# Mutating a minibinder against an LmbE-like protein

The target is an LmbE-like protein from Actinomycetes.

Target sequence: MHEDTAEAGRPFTDDGTPESAWRAWQPGWSELDLTPAPPAVVVVAPHPDDEVLGVGGLLVRLHALGAAITVVAVTDGDASHPGSPTLAPAELARRRVAEQHAALAALGLAEVPVHRIGLGDGQVAGHEAALADQVEPLLTPGCWVLTTYTGDRHPDHEATGRAAVLAAGRAGARLLEYPVWTWHWAVPADPRVPWARARTVPLPRPLQEAKRRAVDCYTTQIAALSDDPADSAVLGAPTLARLLRPYETLFV

Starting minibinder: GDDDDDNKKERKKLEKEYDKVYKKLIKRLKKKGKGFNPKNFDRKDKLLQKELWMILYRILRLQ

This is the structural model for those sequences.
Amino acid sequence: MHEDTAEAGRPFTDDGTPESAWRAWQPGWSELDLTPAPPAVVVVAPHPDDEVLGVGGLLVRLHALGAAITVVAVTDGDASHPGSPTLAPAELARRRVAEQHAALAALGLAEVPVHRIGLGDGQVAGHEAALADQVEPLLTPGCWVLTTYTGDRHPDHEATGRAAVLAAGRAGARLLEYPVWTWHWAVPADPRVPWARARTVPLPRPLQEAKRRAVDCYTTQIAALSDDPADSAVLGAPTLARLLRPYETLFV
Amino acid sequence: GDDDDDNKKERKKLEKEYDKVYKKLIKRLKKKGKGFNPKNFDRKDKLLQKELWMILYRILRLQ
């Protein structure tokens, strides 16, 4: 289970640690303090869906408190279905871009800027310095940068995280890391994960519904494209259960 | 009282109001045979969704 890493295209292939195990753990993390809200938030998403899966609820909460939201889309996710007989990579990328816009609209964030970097899915590690150079100008002192956890064990997520750490450090911005695949490969109390840094973001039931609606916009990721094994859903029910809790988690 | 208790009561009231509007939107989408994807929204669906966001933001601003 651990040591699985996603290669270009596919995240982890087994079911991962069941949500029932995570729910039973009850680690008692403190809530993330949102007062005062930052004036601006930049969320850095390696692939279309990561921003909603990891922090969609937090983005809406911060937006409601007056934060200006910017999305940095690192890749367009063109490699999520390698060998698909249904969608070529270029068409998949176009669909995932459209799905991301629909998901942001479902969260009430249709008007926020999305800066598309255009790196290849699976290729972020080769371009970390360039990515940091593109993120840094979007940052101001006192803003928050939300990035994928640097230990998430997806190469694009880790590389994105490292680039965001660098950009945030240069700009004097606060960095917060959101796990996505950590819940799949880790186990409760896993000593490899920095649980002492964990903070929760509670989501009221209507916000949980809004996040579910946003996730549902990612049809290429949550449903099979066909009966072919290469077209199977990327985000199966076990994965979604771990990402659709009544709260979100970040490392601060 | 405690501001937390007043906010808890107001949050519950707003959640009920949210549910009423949400049920209207879902009923409309089911009649159309369409999923809950903003691409499928006509003008009236968009107005209901805007109302949902307004109520949601009121809930989120209660502290």
């Amino acid at each position: 289970m651990h040591e699985d890493t996603a290669e270009a295209g596919r995240p982890f292939t087994d079911d991962g640690t069941p949500e029932s195990a995570w729910r039973a753990w009850q680690p008692g993390w403190s809530e993330l303090d949102l007062t005062p809200a930052p004036p601006a938030v930049v969320v850095v998403a390696p692939h279309p869906d990561d921003e909603v899966l990891g922090v969609g609820g937090l983005l809406v909460r911060l937006h409601a408190l007056g934060a200006a939201i910017t999305v940095v889309a690192v890749t367009d996710g063109d490699a999520s279905h390698p060998g698909s007989p249904t969608l070529a990579p270029a068409e998949l990328a176009r669909r995932r871009v459209a799905e991301q816009h629909a998901a942001l609209a479902a969260l009430g964030l249709a008007e926020v800027p999305v800066h598309r970097i255009g790196l290849g899915d699976g290729q972020v590690a080769g371009h970390e310095a360039a990515l940091a150079d593109q993120v840094e100008p979007l940052l101001t002192p006192g803003c928050w940068v939300l990035t994928t956890y640097t230990g998430d064990r997806h190469p694009d997520h880790e590389a994105t995280g490292r680039a965001a750490v660098l950009a945030a450090g240069r700009a004097g911005a606060r960095l917060l890391e959101y796990p996505v695949w950590t819940w799949h490969w880790a186990v409760p109390a896993d000593p490899r994960v920095p649980w002492a840094r964990a903070r929760t973001v509670p989501l009221p039931r209507p916000l949980q519904e809004a996040k579910r609606r946003a996730v549902d916009c990612y049809t290429t990721q949550i449903a099979a494209l066909s009966d072919d094994p290469a077209d199977s859903a990327v985000l199966g029910a076990p994965t979604l259960a771990r990402l659709l809790r009544p709260y979100e988690t970040l490392f601060v | 009282g405690d501001d937390d208790d007043d906010n808890k009561k107001e949050r519950k009231k707003l959640e009920k109001e949210y549910d009423k509007v949400y049920k209207k939107l879902i009923k409309r989408l089911k009649k159309k045979g369409k999923g809950f994807n903003p691409k499928n929204f006509d003008r009236k669906d968009k107005l209901l969704q805007k109302e949902l966001w307004m109520i949601l933001y009121r809930i989120l601003r209660l502290q």

All structures and binding effects described here are computed predictions, not measurements.

1. The modeled complex suggests that L56V greatly loosens binding compared with the starting design, our first baseline. L56, in the binder's second helix, rests against target P206 and L207, whereas the valine variant has no reliable bound position. Valine is also hydrophobic but is shorter, so it may fail to reach this patch. We keep leucine.

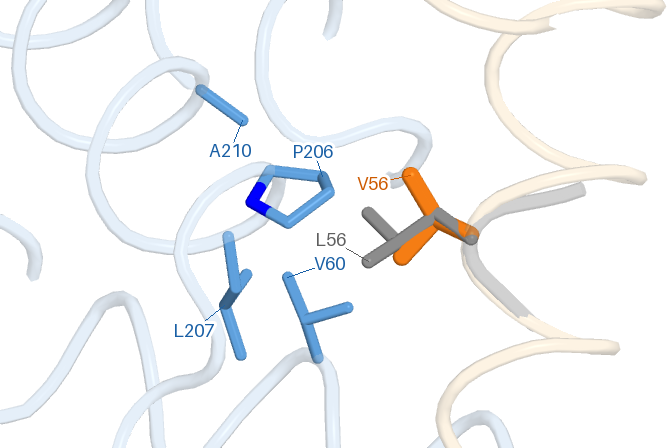
L56V is shown with the old side chain in gray, the new one in orange, and target V60, P206, L207 and A210 in blue. Dashes in these pictures mark polar contacts in a single prediction; the description keeps to bonds found in a majority of the models.

2. Y57L is flagged for a large drop in predicted affinity. On the second helix, binder Y57 hydrogen-bonds to target H63 and lies against both it and A64. The mutant cannot be placed with confidence, plausibly because leucine offers neither a hydrogen-bonding group nor a broad ring. The baseline stands.

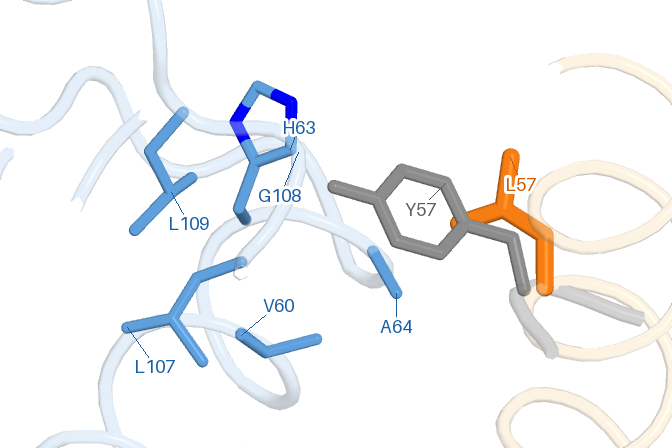
Y57L is shown with target V60, H63, A64 and L107 to L109.

3. In a word, the prediction for Q63M is better, and by a wide margin. Glutamine at the binder's C-terminal end makes no lasting contact, while methionine settles against target R61, P202 and P204. Its flexible, nonpolar chain probably suits the proline rings and the hydrocarbon stem of the arginine. Q63M enters the baseline.

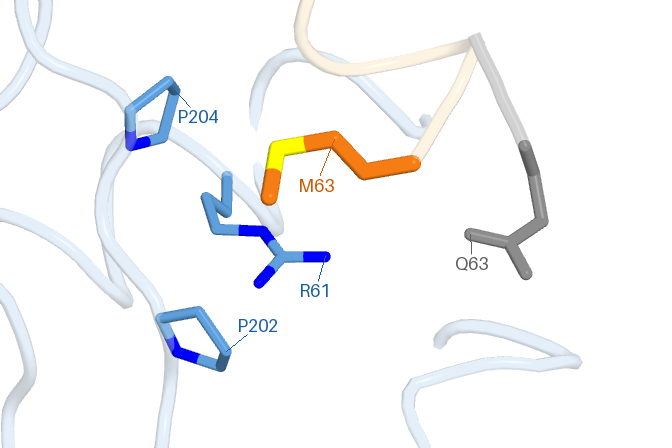
Q63M is shown with target R61, P202 and P204.

4. In terms of predicted binding, E15Q with M63L is a large setback from the baseline. Binder E15, in the first helix, touches target P206, and M63 covers its newly gained patch, but the double mutant finds no dependable fit. Losing the charge or swapping in a branched side chain could be responsible, and this step cannot tell them apart. Neither is kept.

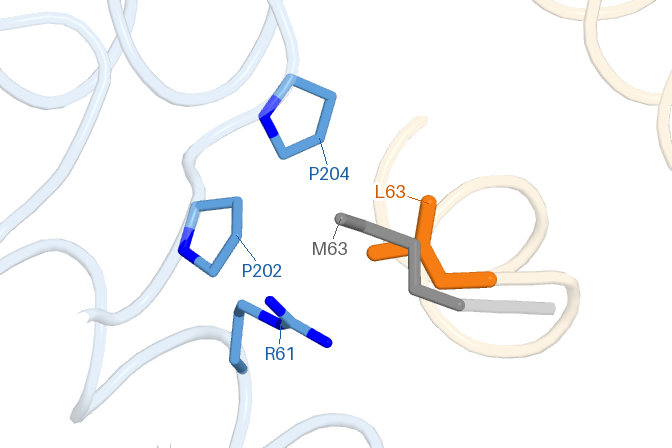
M63L is shown with target R61, P202 and P204.

5. D19I: a much worse binder, by prediction. D19, on the binder's first helix, forms a salt bridge with target R205. Isoleucine cannot pair with a positive charge, which may explain why the modeled complex becomes uncertain. Aspartate stays.

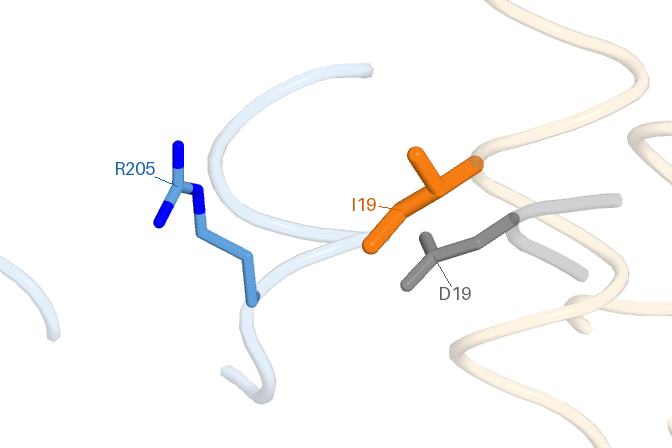
D19I is shown with target R205.

6. In silico, M63E should lower affinity sharply. The terminal methionine's packing against target R61, P202 and P204 gives way to an unresolved binding mode. Although a nearby arginine might seem to invite glutamate, the patch appears to prefer methionine's nonpolar surface, and we retain it.

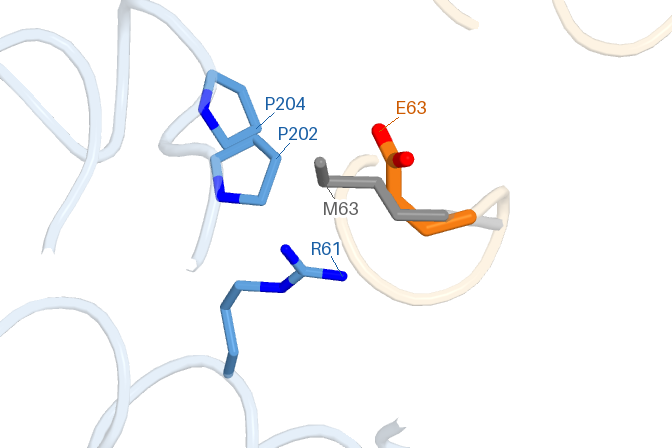
M63E is shown with target R61, P202 and P204.

7. The modeled complex suggests that R61K leaves binding about where it is. In the baseline, this second-helix arginine only grazes target A64, and lysine does the same. Exchanging two long, positive side chains probably matters little at so marginal a contact. The baseline keeps arginine.

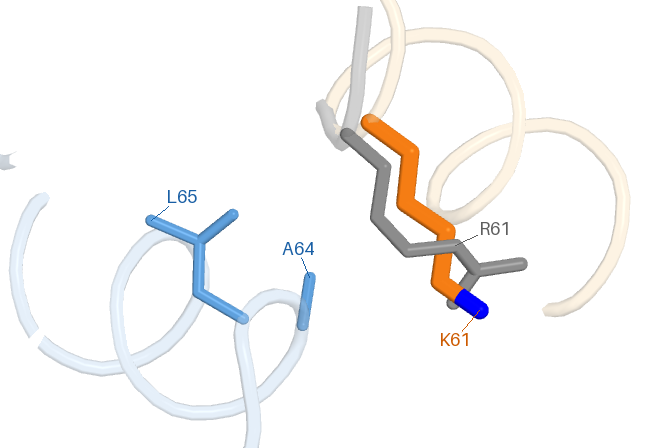
Binder R61K is shown with target A64 and L65.

8. For L60Y, the affinity prediction points steeply down. Binder L60 projects from the second helix into a pocket lined by target V60, R61, A64, P204 and L207. Tyrosine yields no trustworthy arrangement, and its larger ring and polar hydroxyl are likely hard to accommodate there. Leucine remains.

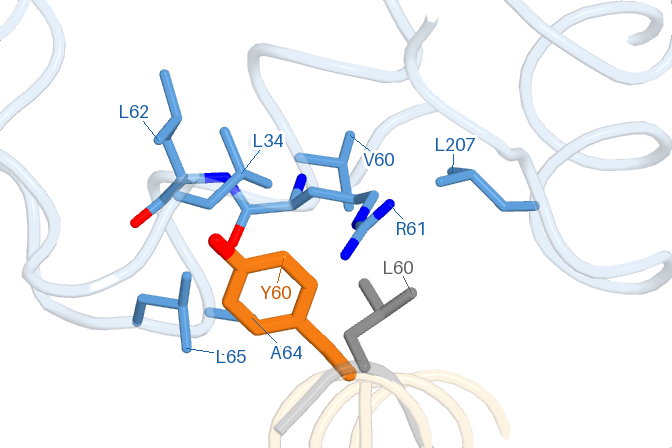
L60Y is laid onto the earlier design's pose, among target residues including V60, R61, A64 and L207.

9. Summed up briefly, the forecast for W53Y with M63R is far worse. On the second helix, tyrosine preserves tryptophan's contacts with target A106, L107 and G108 and adds a hydrogen bond to the A106 backbone. Binder R63, however, leaves target R61, P202 and P204 and merely brushes T35. That loss is a plausible cause, though neither mutation is tested alone. A new hydrogen bond does not guarantee a gain, and both mutations are dropped.

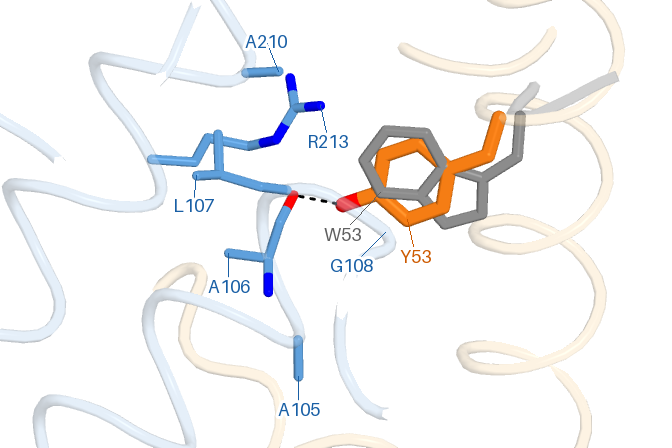
W53Y is shown with target A105 to G108, A210 and R213.

10. For predicted binding, E15D with Y22I falls far behind the baseline. Both sit in the first helix. The shorter D15 scarcely reaches target P206, and I22 leans on target R213 without tyrosine's hydrogen bond to it. Binder D19 also loses its salt bridge with target R205, so the damage may be spread along the helix. We carry neither forward.

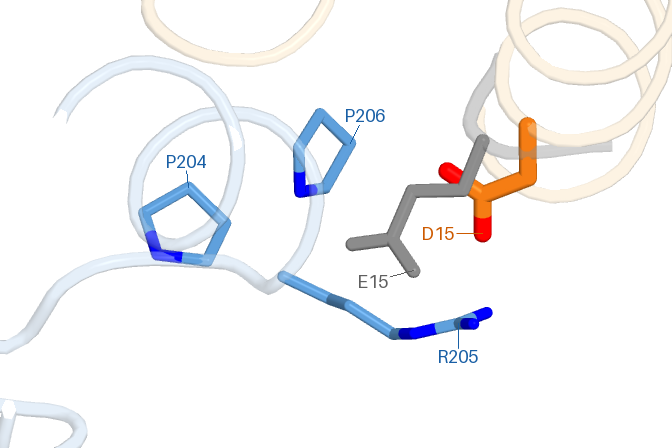
E15D is shown with target P204, R205 and P206.

11. E15V: a much weaker binder in the prediction. Glutamate lies against target P206, while the valine variant has no well-defined placement. A short side chain that branches near the backbone may both miss the proline and sit less comfortably in a helix. The baseline is unchanged.

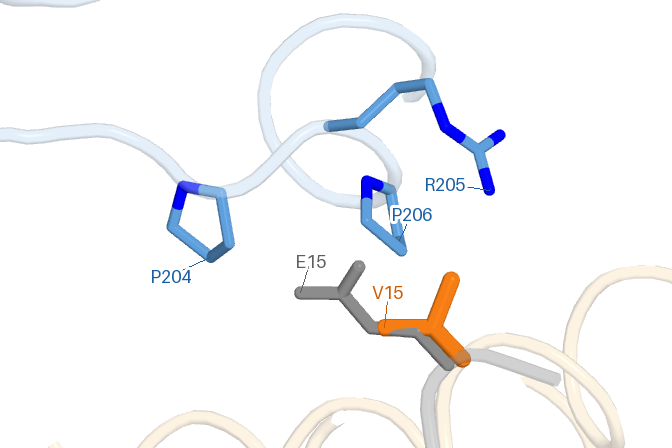
E15V is shown with target P204, R205 and P206.

12. In silico, E15K should reduce affinity greatly. Lysine is long enough in principle to replace glutamate against target P206, yet no convincing complex emerges. Length alone therefore seems insufficient, and a positive charge may be repelled by the neighboring target R205. Glutamate stays.

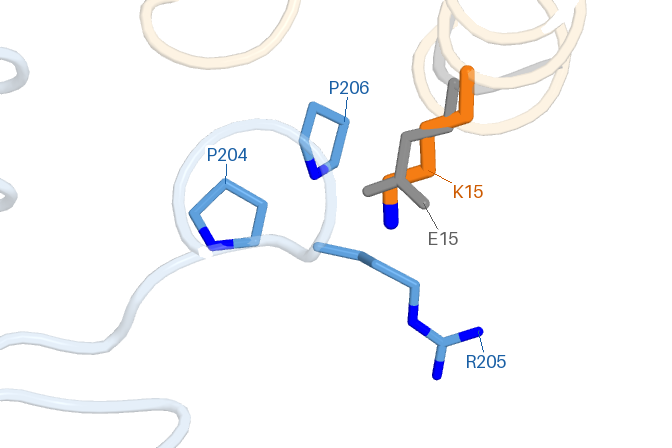
E15K is shown with target P204, R205 and P206.

13. The modeled complex suggests that Y22Q with L56I tightens binding. Binder position 22 switches its hydrogen bond from target R213 to E209, a partner that glutamine's amide can donate to. I56 holds on to target P206 but lets go of L207. Elsewhere, binder W53 trades target A106 for V60, and binder Y57 stops packing against target H63. Isoleucine retains leucine's bulk, perhaps explaining why it is tolerated where valine is not. These mixed changes do not reveal which mutation helps, and both join the baseline.

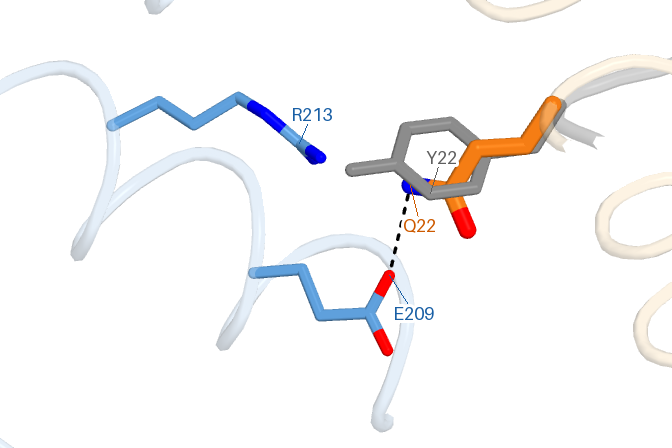
Y22Q is shown with target E209 and R213.

14. E15Y registers as roughly flat in predicted affinity. In the current baseline, binder E15 both touches target P206 and forms a salt bridge with R205. Tyrosine keeps the proline contact but gives up the bridge, while binder P38 gains target A106 and binder L60 loses target V60. An aromatic ring against proline may make up for the missing charge pair. With no clear gain, E15 remains.

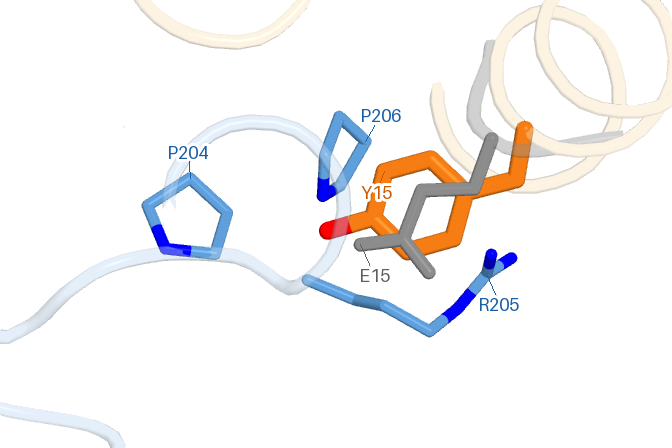
E15Y is shown with target P204, R205 and P206.

15. The short verdict on E15P with I56R is that predicted binding is far worse. Both original residues contact target P206, with E15 also pairing with target R205, and the double mutant has no credible docked position. Proline can disrupt a helix, and arginine brings charge to a nonpolar patch, so either could be at fault. Both are discarded.

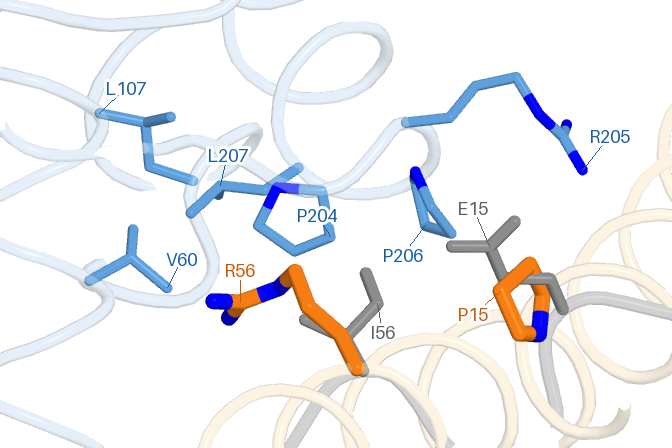
I56R and E15P are laid onto the earlier design's pose, with target V60, L107 and P204 to L207.

16. In terms of computed binding, W53M is an improvement over the baseline. Methionine maintains contact with target V60, L107 and G108 but not A210. Binder Y18 and Q49 gain hydrogen bonds to the target backbone at P206 and A106, respectively, and binder I56 reaches target L207, although binder L60 loses target V60 and A64. The slimmer, more flexible side chain may let the helices settle differently. W53M is carried forward.

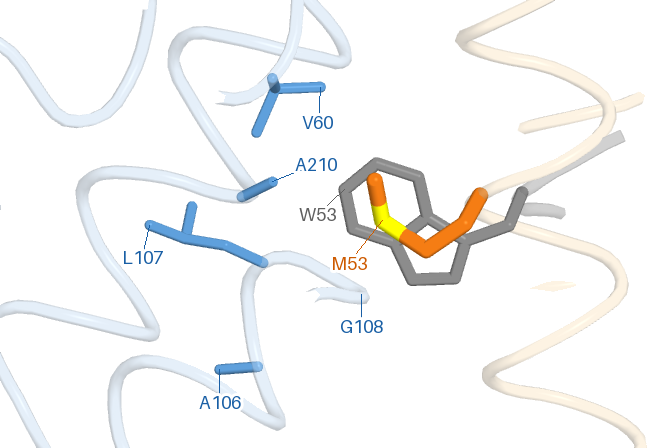
W53M is shown with target V60, A106, L107, G108 and A210.

17. Q49H: a better binder, as modeled. At this second-helix position, histidine preserves glutamine's hydrogen bond to the backbone of target A106 and also presses against that residue. The ring probably helps by supplying a polar group and a flat packing surface together. Q49H is kept.

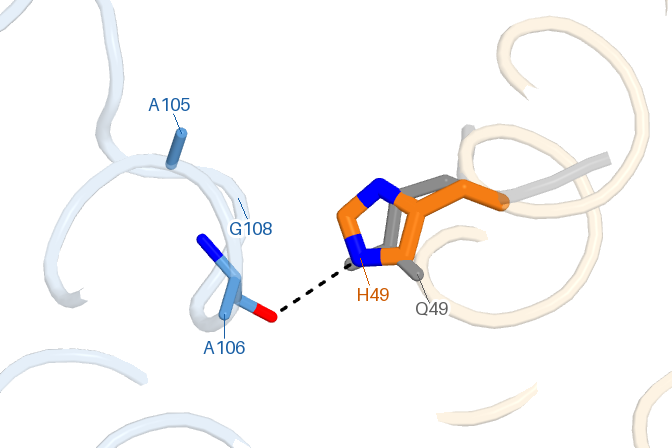
Q49H is shown with target A105, A106 and G108.

The best design overall combines Y22Q, Q49H, W53M, L56I and Q63M. It is predicted to bind far better than the starting minibinder, and its interface is modeled with confidence.

Final sequence: GDDDDDNKKERKKLEKEYDKVQKKLIKRLKKKGKGFNPKNFDRKDKLLHKELMMIIYRILRLM

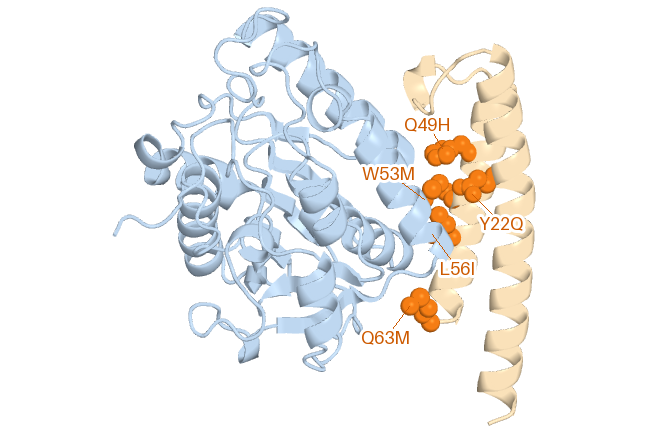
The final complex is shown with the target in pale blue, the binder in pale orange, and side chains that differ from the start as orange spheres.

For this target, the predictions favor a largely hydrophobic face along the binder's second helix and tail. In the final design, M53 lies on target L107 and G108, while I56, I59 and L60 together cover target P204, P206, L207 and R61. Position 56 appears to need leucine-sized nonpolar bulk, and position 60 prefers leucine to tyrosine. Methionine at 63, against target R61 and P204, gives the largest predicted gain of any step.

Around that face, the predictions favor side chains that both pack and hydrogen-bond: binder Y18 at target P206, H49 at target A106, and Y57 at target H63 and A64. The binder's loop adds packing from F36 and P38 near target A106. On the first helix, acidic E15 and D19 pair with target R205, though tyrosine can stand in at 15, and polar Q22 links target E209 and R213.

The predictions argue against short or positive side chains at binder position 15, isoleucine at 19, valine at 56, leucine at 57, tyrosine at 60 and glutamate at 63. Proline at 15 and arginine at 56 or 63 are also suspect, although each is seen only alongside another mutation.